The starting design is an 85-residue helical minibinder that lays its third helix across the target, large ribosomal subunit protein uL23 from the Terrabacteria group. All structures and binding outcomes described here are computed predictions, not measurements.

Target sequence: MEARDILKRPVITELSSEQMAEQKYTFEVDTRANKTEVKNAVETIFGVKVEKVNIMNYKGKKKRVGRYTGLTNKRRKAVVTLAEGEIELFEM

Starting binder sequence: SMERLVRRIRREARRAKRRGMSVRGAKRRIRDLLVRNWPAIFREFGVDDPEDRRKLRMRIMARAAFEVEVVFALPEEEDEDDEDQ

The two are predicted to dock like this:
Amino acid sequence: MEARDILKRPVITELSSEQMAEQKYTFEVDTRANKTEVKNAVETIFGVKVEKVNIMNYKGKKKRVGRYTGLTNKRRKAVVTLAEGEIELFEM
Amino acid sequence: SMERLVRRIRREARRAKRRGMSVRGAKRRIRDLLVRNWPAIFREFGVDDPEDRRKLRMRIMARAAFEVEVVFALPEEEDEDDEDQ
């Protein structure tokens, strides 16, 4: 699985924004991505060294499309702790 | 709507890369484009509350920086035609 397919978007919340000062960054990742794949993708894209990756899984939400109901939007998030470097997601 | 904005950001990032800009320069250029367009973006997203606008700006700015980093770090993909304006 290529790095482009692993990292989907940064997750920005009050908590994740505070964690950036501690070199912790939260991303939404492919639901099939493992810790090693996330680590490699982050190091490749941002040119940093990753200390550890913590994976969190979230259930999909119910969604109705016409008369069909199913779970959608399964999400996997990764909190990436850097050993070296910074990821500049803001000018701040 | 976020999908449309992201496609525009990616296009601008690829353009900046082909022009030989640095990652930092591309981020600054895209930030400047967003700054000029916040009113239209808020209208498109239907966001009026100042605090909701602040949160949306932060989310979009971080997404833009992320998309620039991805474009610059990885081989360029073939573009699908962009027929939306």

On helix 3, binder Phe66 sits among target Leu7, Lys8, Arg9, Pro10, Phe27 and Phe46. To one side, binder Met58 and Ala62 meet target Ile12 and Phe90; to the other, binder Val70 and Ala73 cover target Ile45. Helix 2 reaches target Glu88, while the loop after helix 3 runs past target Arg4. Each mutant is compared with its parent, the best design so far.

## Lys27Val + Leu74Ala

The first mutant, Lys27Val + Leu74Ala, is predicted to be a far looser binder than the parent. Binder Lys27 originally hydrogen-bonds to the backbone of target Glu88, and Leu74, in the loop, rests against target Ala3, Arg4 and Ile45. Valine cannot make that bond and alanine offers less nonpolar surface, so either could contribute. The mutant cannot be placed reliably on the target and is discarded.

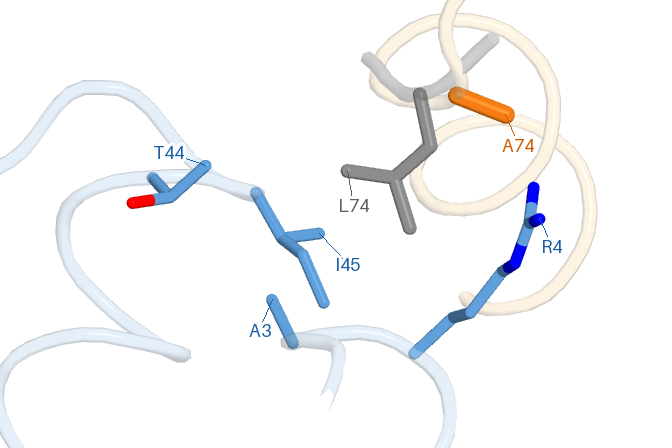
Binder Leu74Ala beside target Ala3, Arg4, Thr44 and Ile45, with the old side chain gray, the new one orange and target residues blue. Dashes in these pictures mark polar contacts in a single prediction; only those that persist from model to model count as bonds in the text.

## Ile60Val

The model suggests that Ile60Val leaves affinity about where it was. Although position 60 lies on helix 3, neither side chain makes lasting contact with the target, which probably explains why losing a methylene group matters little. The parent is retained.

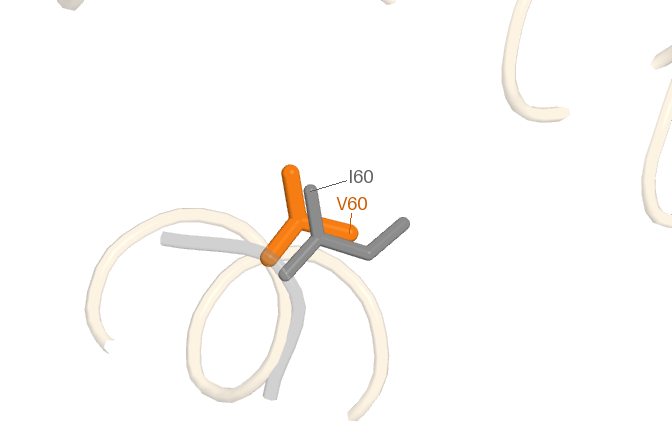
Binder Ile60Val, with no target residue near enough to draw.

## Arg31His + Asp48Thr

One would expect the Arg31His + Asp48Thr mutant to bind about as tightly as the parent. On helix 2, Arg31 has no stable target partner, and histidine only grazes target Glu91. Binder loop position 48 stays unengaged with either residue. Neither mutation is kept.

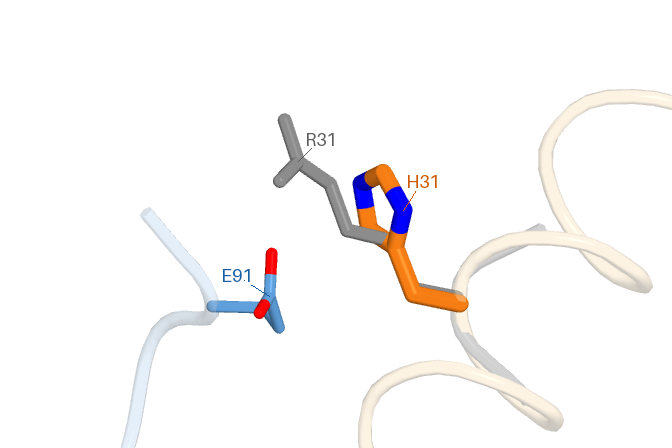
Binder Arg31His near target Glu91.

## Arg53Gln + Glu77Arg

The predicted interface of Arg53Gln + Glu77Arg is better than the parent's. In the binder's loop, Glu77 forms a salt bridge with target Arg4. Arginine instead bridges to target Glu2 and Asp5, still lying against Arg4 despite their like charges, and binder Glu80 takes over the pairing with Arg4. Position 53, on helix 3, has no persistent contact before or after, so the new charge pairs are the likelier cause, although no mutant isolates them. Both mutations are carried forward.

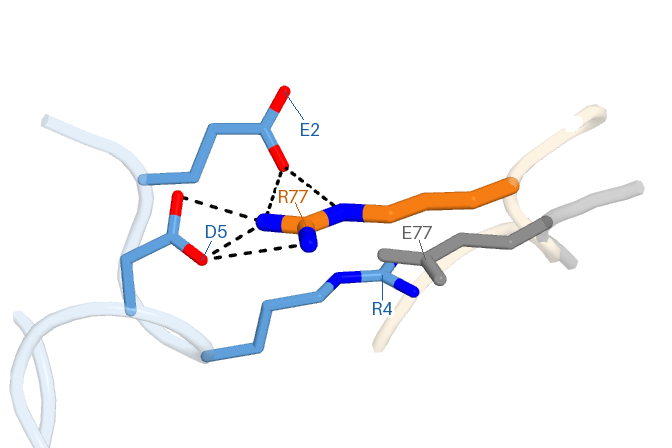
Binder Glu77Arg with target Glu2, Arg4 and Asp5.

## Lys27His + Glu76Asp

With Lys27His + Glu76Asp, computed affinity falls. Histidine loses the hydrogen bond from binder Lys27 to the backbone of target Glu88, and binder Arg24 loses its salt bridge to the same residue. Loop position 76 only brushes target Arg4 in either form, suggesting that the cost arises on helix 2. The parent stands.

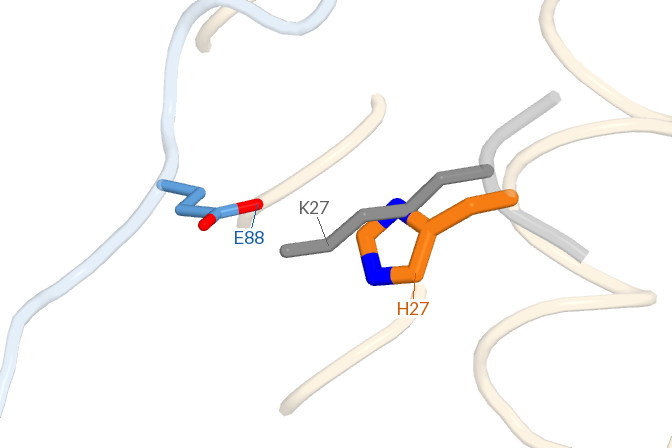
Binder Lys27His beside target Glu88.

## Glu80Gln

The next mutant, Glu80Gln, is modelled to be about as tight a binder as the parent. The neutral amide gives up the loop's salt bridge from position 80 to target Arg4. That pair apparently adds little, as is common for charges on flexible tails. The mutation is not adopted.

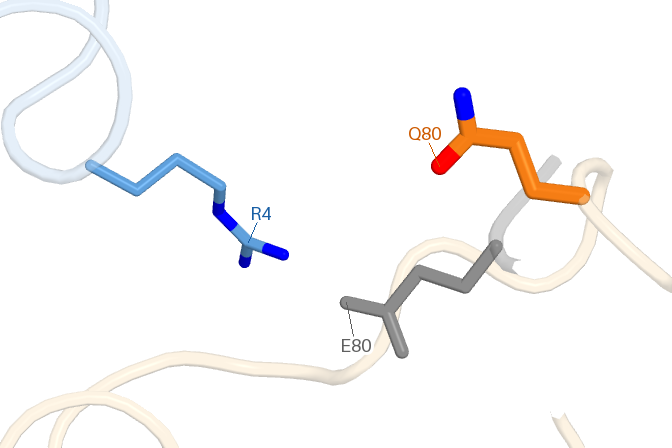
Binder Glu80Gln near target Arg4.

## Met61Phe + Ala62Lys

The model suggests that Met61Phe + Ala62Lys leaves affinity far lower than before. Binder Met61 lightly touches target Leu89, Phe90 and Glu91, whereas phenylalanine skims only Leu89. Its neighbour on helix 3, Ala62, fits against target Ile12 and Phe90; lysine keeps Ile12 but exchanges Phe90 for Leu89. A long, charged side chain plausibly suits this nonpolar patch poorly, though the two effects cannot be separated. Both mutations are dropped.

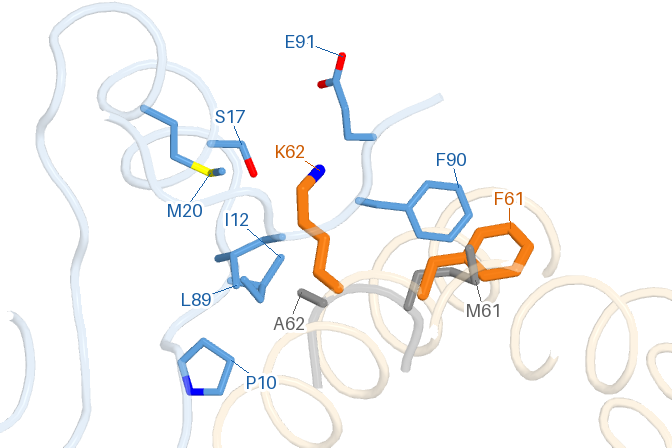
Binder Met61Phe + Ala62Lys among target Pro10, Ile12, Ser17, Met20, Leu89, Phe90 and Glu91.

## Ala62Ile + Phe66Tyr

One would expect Ala62Ile + Phe66Tyr to bind much more weakly than the parent. Isoleucine contacts target Ile12, Met20 and Leu89, but target Phe90 loses both this position and binder Met58. Tyrosine keeps most partners of Phe66, losing target Lys8 and hydrogen-bonding to the backbone of Leu7. Binder Arg59 and Arg63 newly touch target Ile12 and Pro10, respectively. Added bulk at either site may shift the seating of helix 3, and the parent is kept.

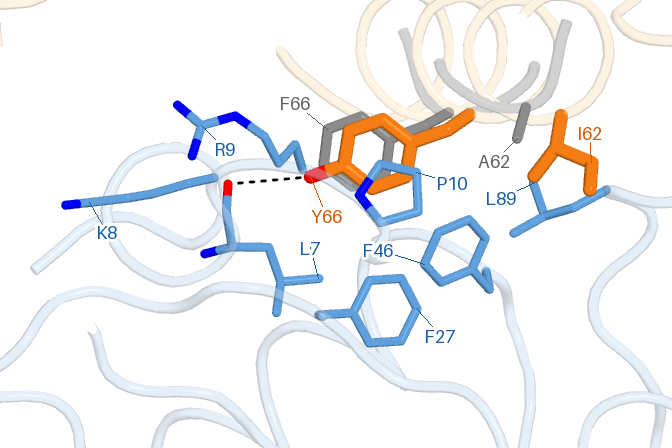
Binder Ala62Ile + Phe66Tyr with target Leu7 to Pro10, Phe27, Phe46 and Leu89.

## Arg31Trp

For Arg31Trp, the modelled interface improves on the parent's. Where arginine only grazes target Glu91, tryptophan lies along Glu88, Leu89, Phe90 and Glu91. Binder Lys27 also gains a salt bridge to target Glu88, and binder Met61 settles against target Phe90. The broad indole ring seems to hold the target's C-terminal loop against both helices 2 and 3. This mutant becomes the parent.

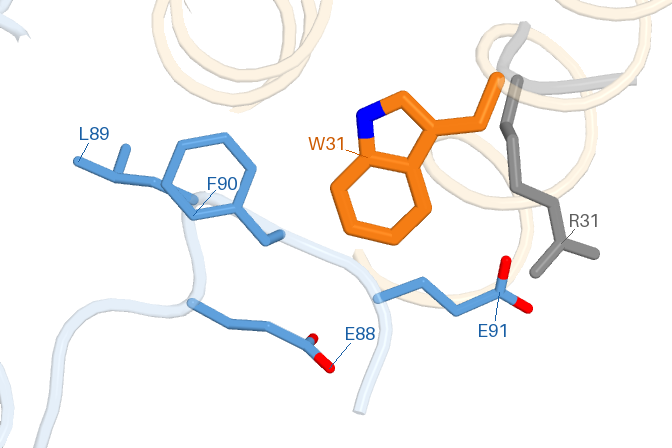
Binder Arg31Trp with target Glu88, Leu89, Phe90 and Glu91.

## Arg54Met + Ala62Val

With Arg54Met + Ala62Val, predicted affinity falls sharply. Methionine removes the salt bridge from helix 3 to target Glu14. Valine retains target Ile12 and Phe90 and adds Pro10 and Leu89, yet binder Trp31 loses target Glu88 and Leu89, and Lys27 loses its salt bridge. The missing charge at 54, crowding at 62, or both could be responsible. Neither mutation is retained.

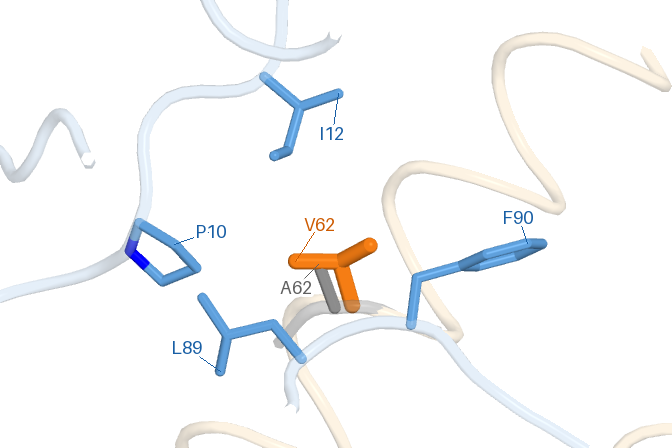
Binder Ala62Val among target Pro10, Ile12, Leu89 and Phe90.

## Trp31Phe

Trp31Phe yields what is predicted to be a looser binder than the parent. Phenylalanine keeps target Phe90 and Glu91 but no longer covers Glu88 or Leu89, and the salt bridge from binder Lys27 disappears. Aromatic character alone appears insufficient without the reach of the larger ring, and tryptophan stays.

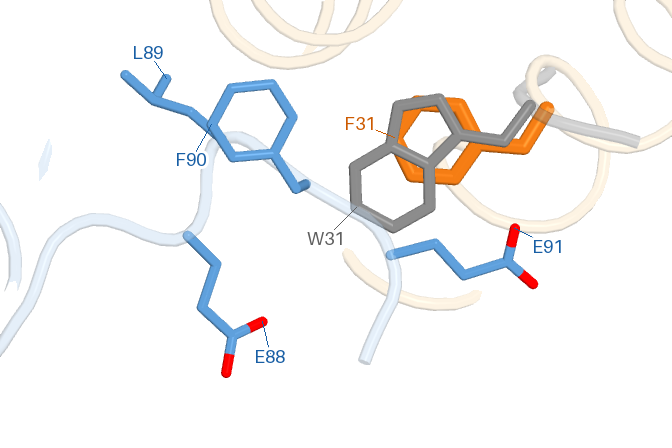
Binder Trp31Phe alongside target Glu88 to Glu91.

## Trp31Asn + Ala73Leu

According to the model, Trp31Asn + Ala73Leu leaves affinity much lower. In the parent, Trp31 spans target Glu88 to Glu91, and Ala73, at the end of helix 3, abuts target Ile45. Small, polar asparagine probably cannot replace the indole, and leucine may crowd Ile45, but no dependable pose emerges to show either effect. The mutant is set aside.

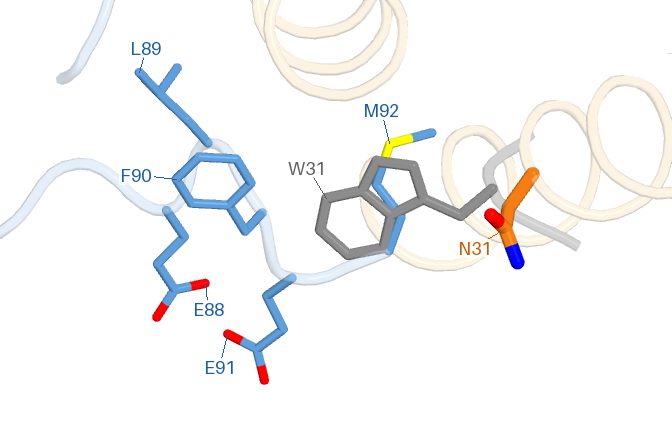
Binder Trp31Asn with target Glu88 to Met92.

## Phe66Tyr + Ala73Lys

One would expect the Phe66Tyr + Ala73Lys mutant to bind far more weakly than the parent. It adds a hydroxyl to the ring seated by target Pro10, Phe27 and Phe46, and a charge where alanine meets target Ile45. Both could be costly to bury against nonpolar surfaces, although the mutant's placement is too uncertain to assign contacts. The parent remains.

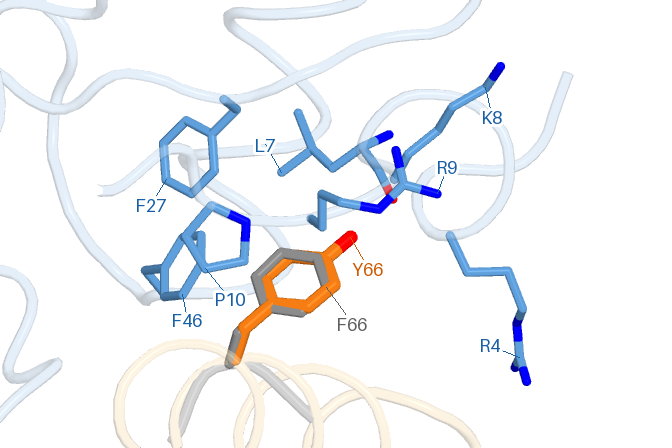
Binder Phe66Tyr, overlaid on the parent's pose, with target Arg4, Leu7 to Pro10, Phe27 and Phe46.

## Lys27Arg + Ala65Phe

The computed interface of Lys27Arg + Ala65Phe is far worse than the parent's. Arginine hydrogen-bonds to the backbone of target Glu88 and Glu91 but lacks lysine's salt bridge. On helix 3, phenylalanine extends alanine's contact with target Leu89 to Phe90 and Glu91. Meanwhile, binder Trp31 loses target Glu88, Leu89 and Phe90 and meets Met92 instead. The new contacts may come at the price of displacing the target's loop, and neither mutation is kept.

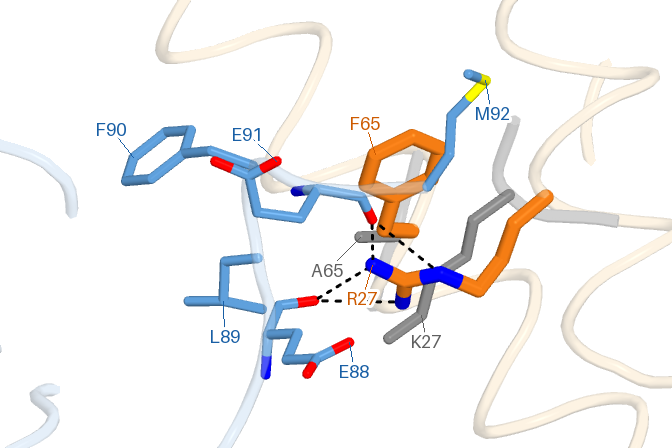
Binder Lys27Arg + Ala65Phe beside target Glu88 to Met92.

## Arg28Gln

With Arg28Gln, predicted affinity stays about where it was. On helix 2, glutamine turns a glancing contact with target Glu91 into close packing and a hydrogen bond. This brings no clear benefit, perhaps because the bond merely replaces one to water. The parent is unchanged.

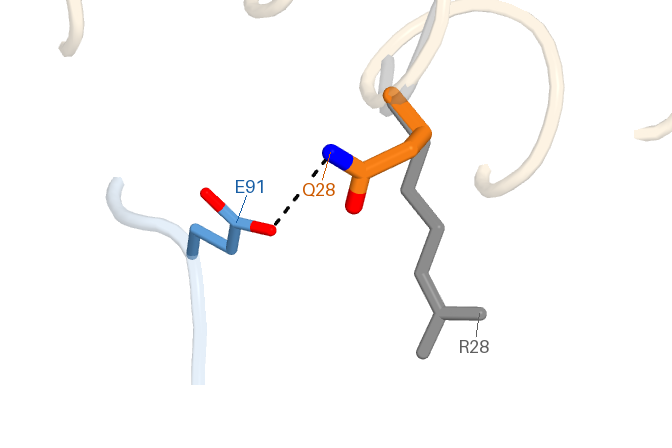
Binder Arg28Gln next to target Glu91.

## Trp31His

The Trp31His mutant is modelled as a looser binder than the parent. Histidine holds none of tryptophan's contacts with target Glu88 to Glu91, and binder Lys27 again loses its salt bridge. The smaller, more polar ring presumably covers too little of the loop, consistent with its earlier showing no advantage over arginine. Tryptophan is retained.

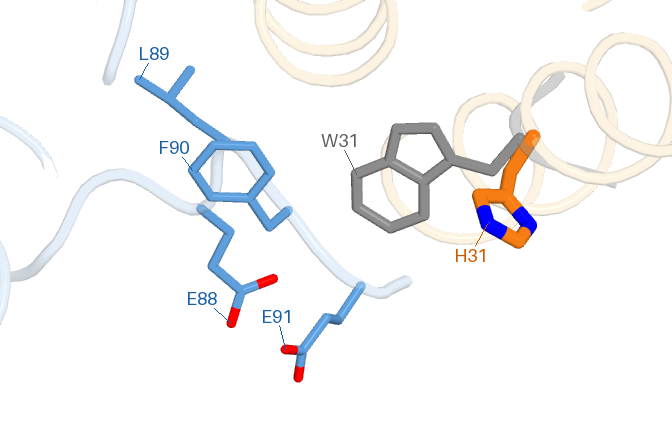
Binder Trp31His with target Glu88 to Glu91.

## Glu69Arg

The model suggests that Glu69Arg leaves affinity lower than before. On helix 3, arginine preserves glutamate's packing against target Phe46 and adds hydrogen bonds to the backbone of Ile45 and Phe46. Elsewhere, however, binder Arg24 and Trp31 lose target Glu88, and binder Met61 loses target Phe90. These losses may outweigh the new bonds, but the local contacts do not explain them. The mutation is dropped.

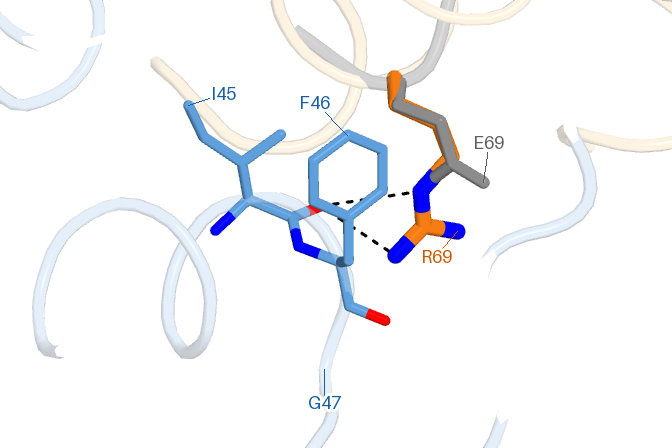
Binder Glu69Arg near target Ile45, Phe46 and Gly47.

## What the target wants from a binder

The best design carries Arg31Trp + Arg53Gln + Glu77Arg. Its interface is modelled with confidence, and it is predicted to bind far better than the starting design.

Final binder sequence: SMERLVRRIRREARRAKRRGMSVRGAKRRIWDLLVRNWPAIFREFGVDDPEDQRKLRMRIMARAAFEVEVVFALPEREDEDDEDQ

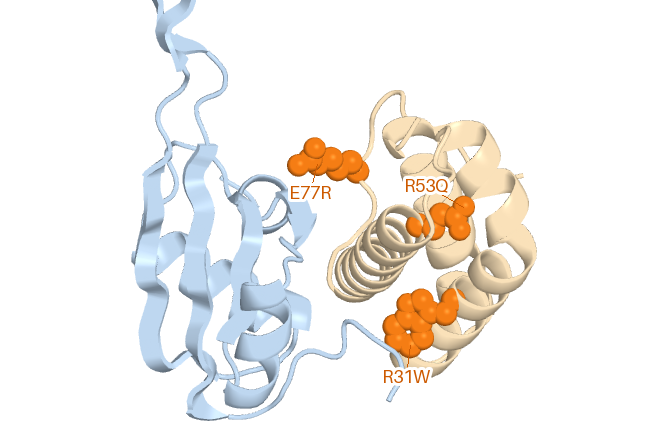
The final complex, with the target pale blue, the binder pale orange and side chains that differ from the start as orange spheres.

The predictions favor a closely fitted, largely nonpolar face on helix 3. Binder Phe66 occupies the site around target Pro10, Phe27 and Phe46, Met58 and Met61 cover target Phe90, and Val70 meets target Ile45. Alanine appears to suit binder positions 62, 65 and 73. Every mutant that enlarges one of them, or puts tyrosine at 66, fares far worse, though each also carries a second mutation.

On helix 2, the best-isolated preference is for tryptophan at 31, which spans the target's C-terminal loop as arginine, phenylalanine and histidine do not. Around this core, the favored design offers positive side chains to the target's acids: binder Arg24 and Lys27 to Glu88, Arg54 to Glu14, and Arg77 to Glu2 and Asp5. The separate worth of these pairs is untested, as is that of binder Leu74 against target Arg4.

Binder positions 28, 48, 60 and 80 tolerate the substitutions tried. The predictions argue against extra bulk or charge at the close-fitting alanines, against removing Lys27 or Arg54, and against gaining local contacts at the expense of the packing around Trp31.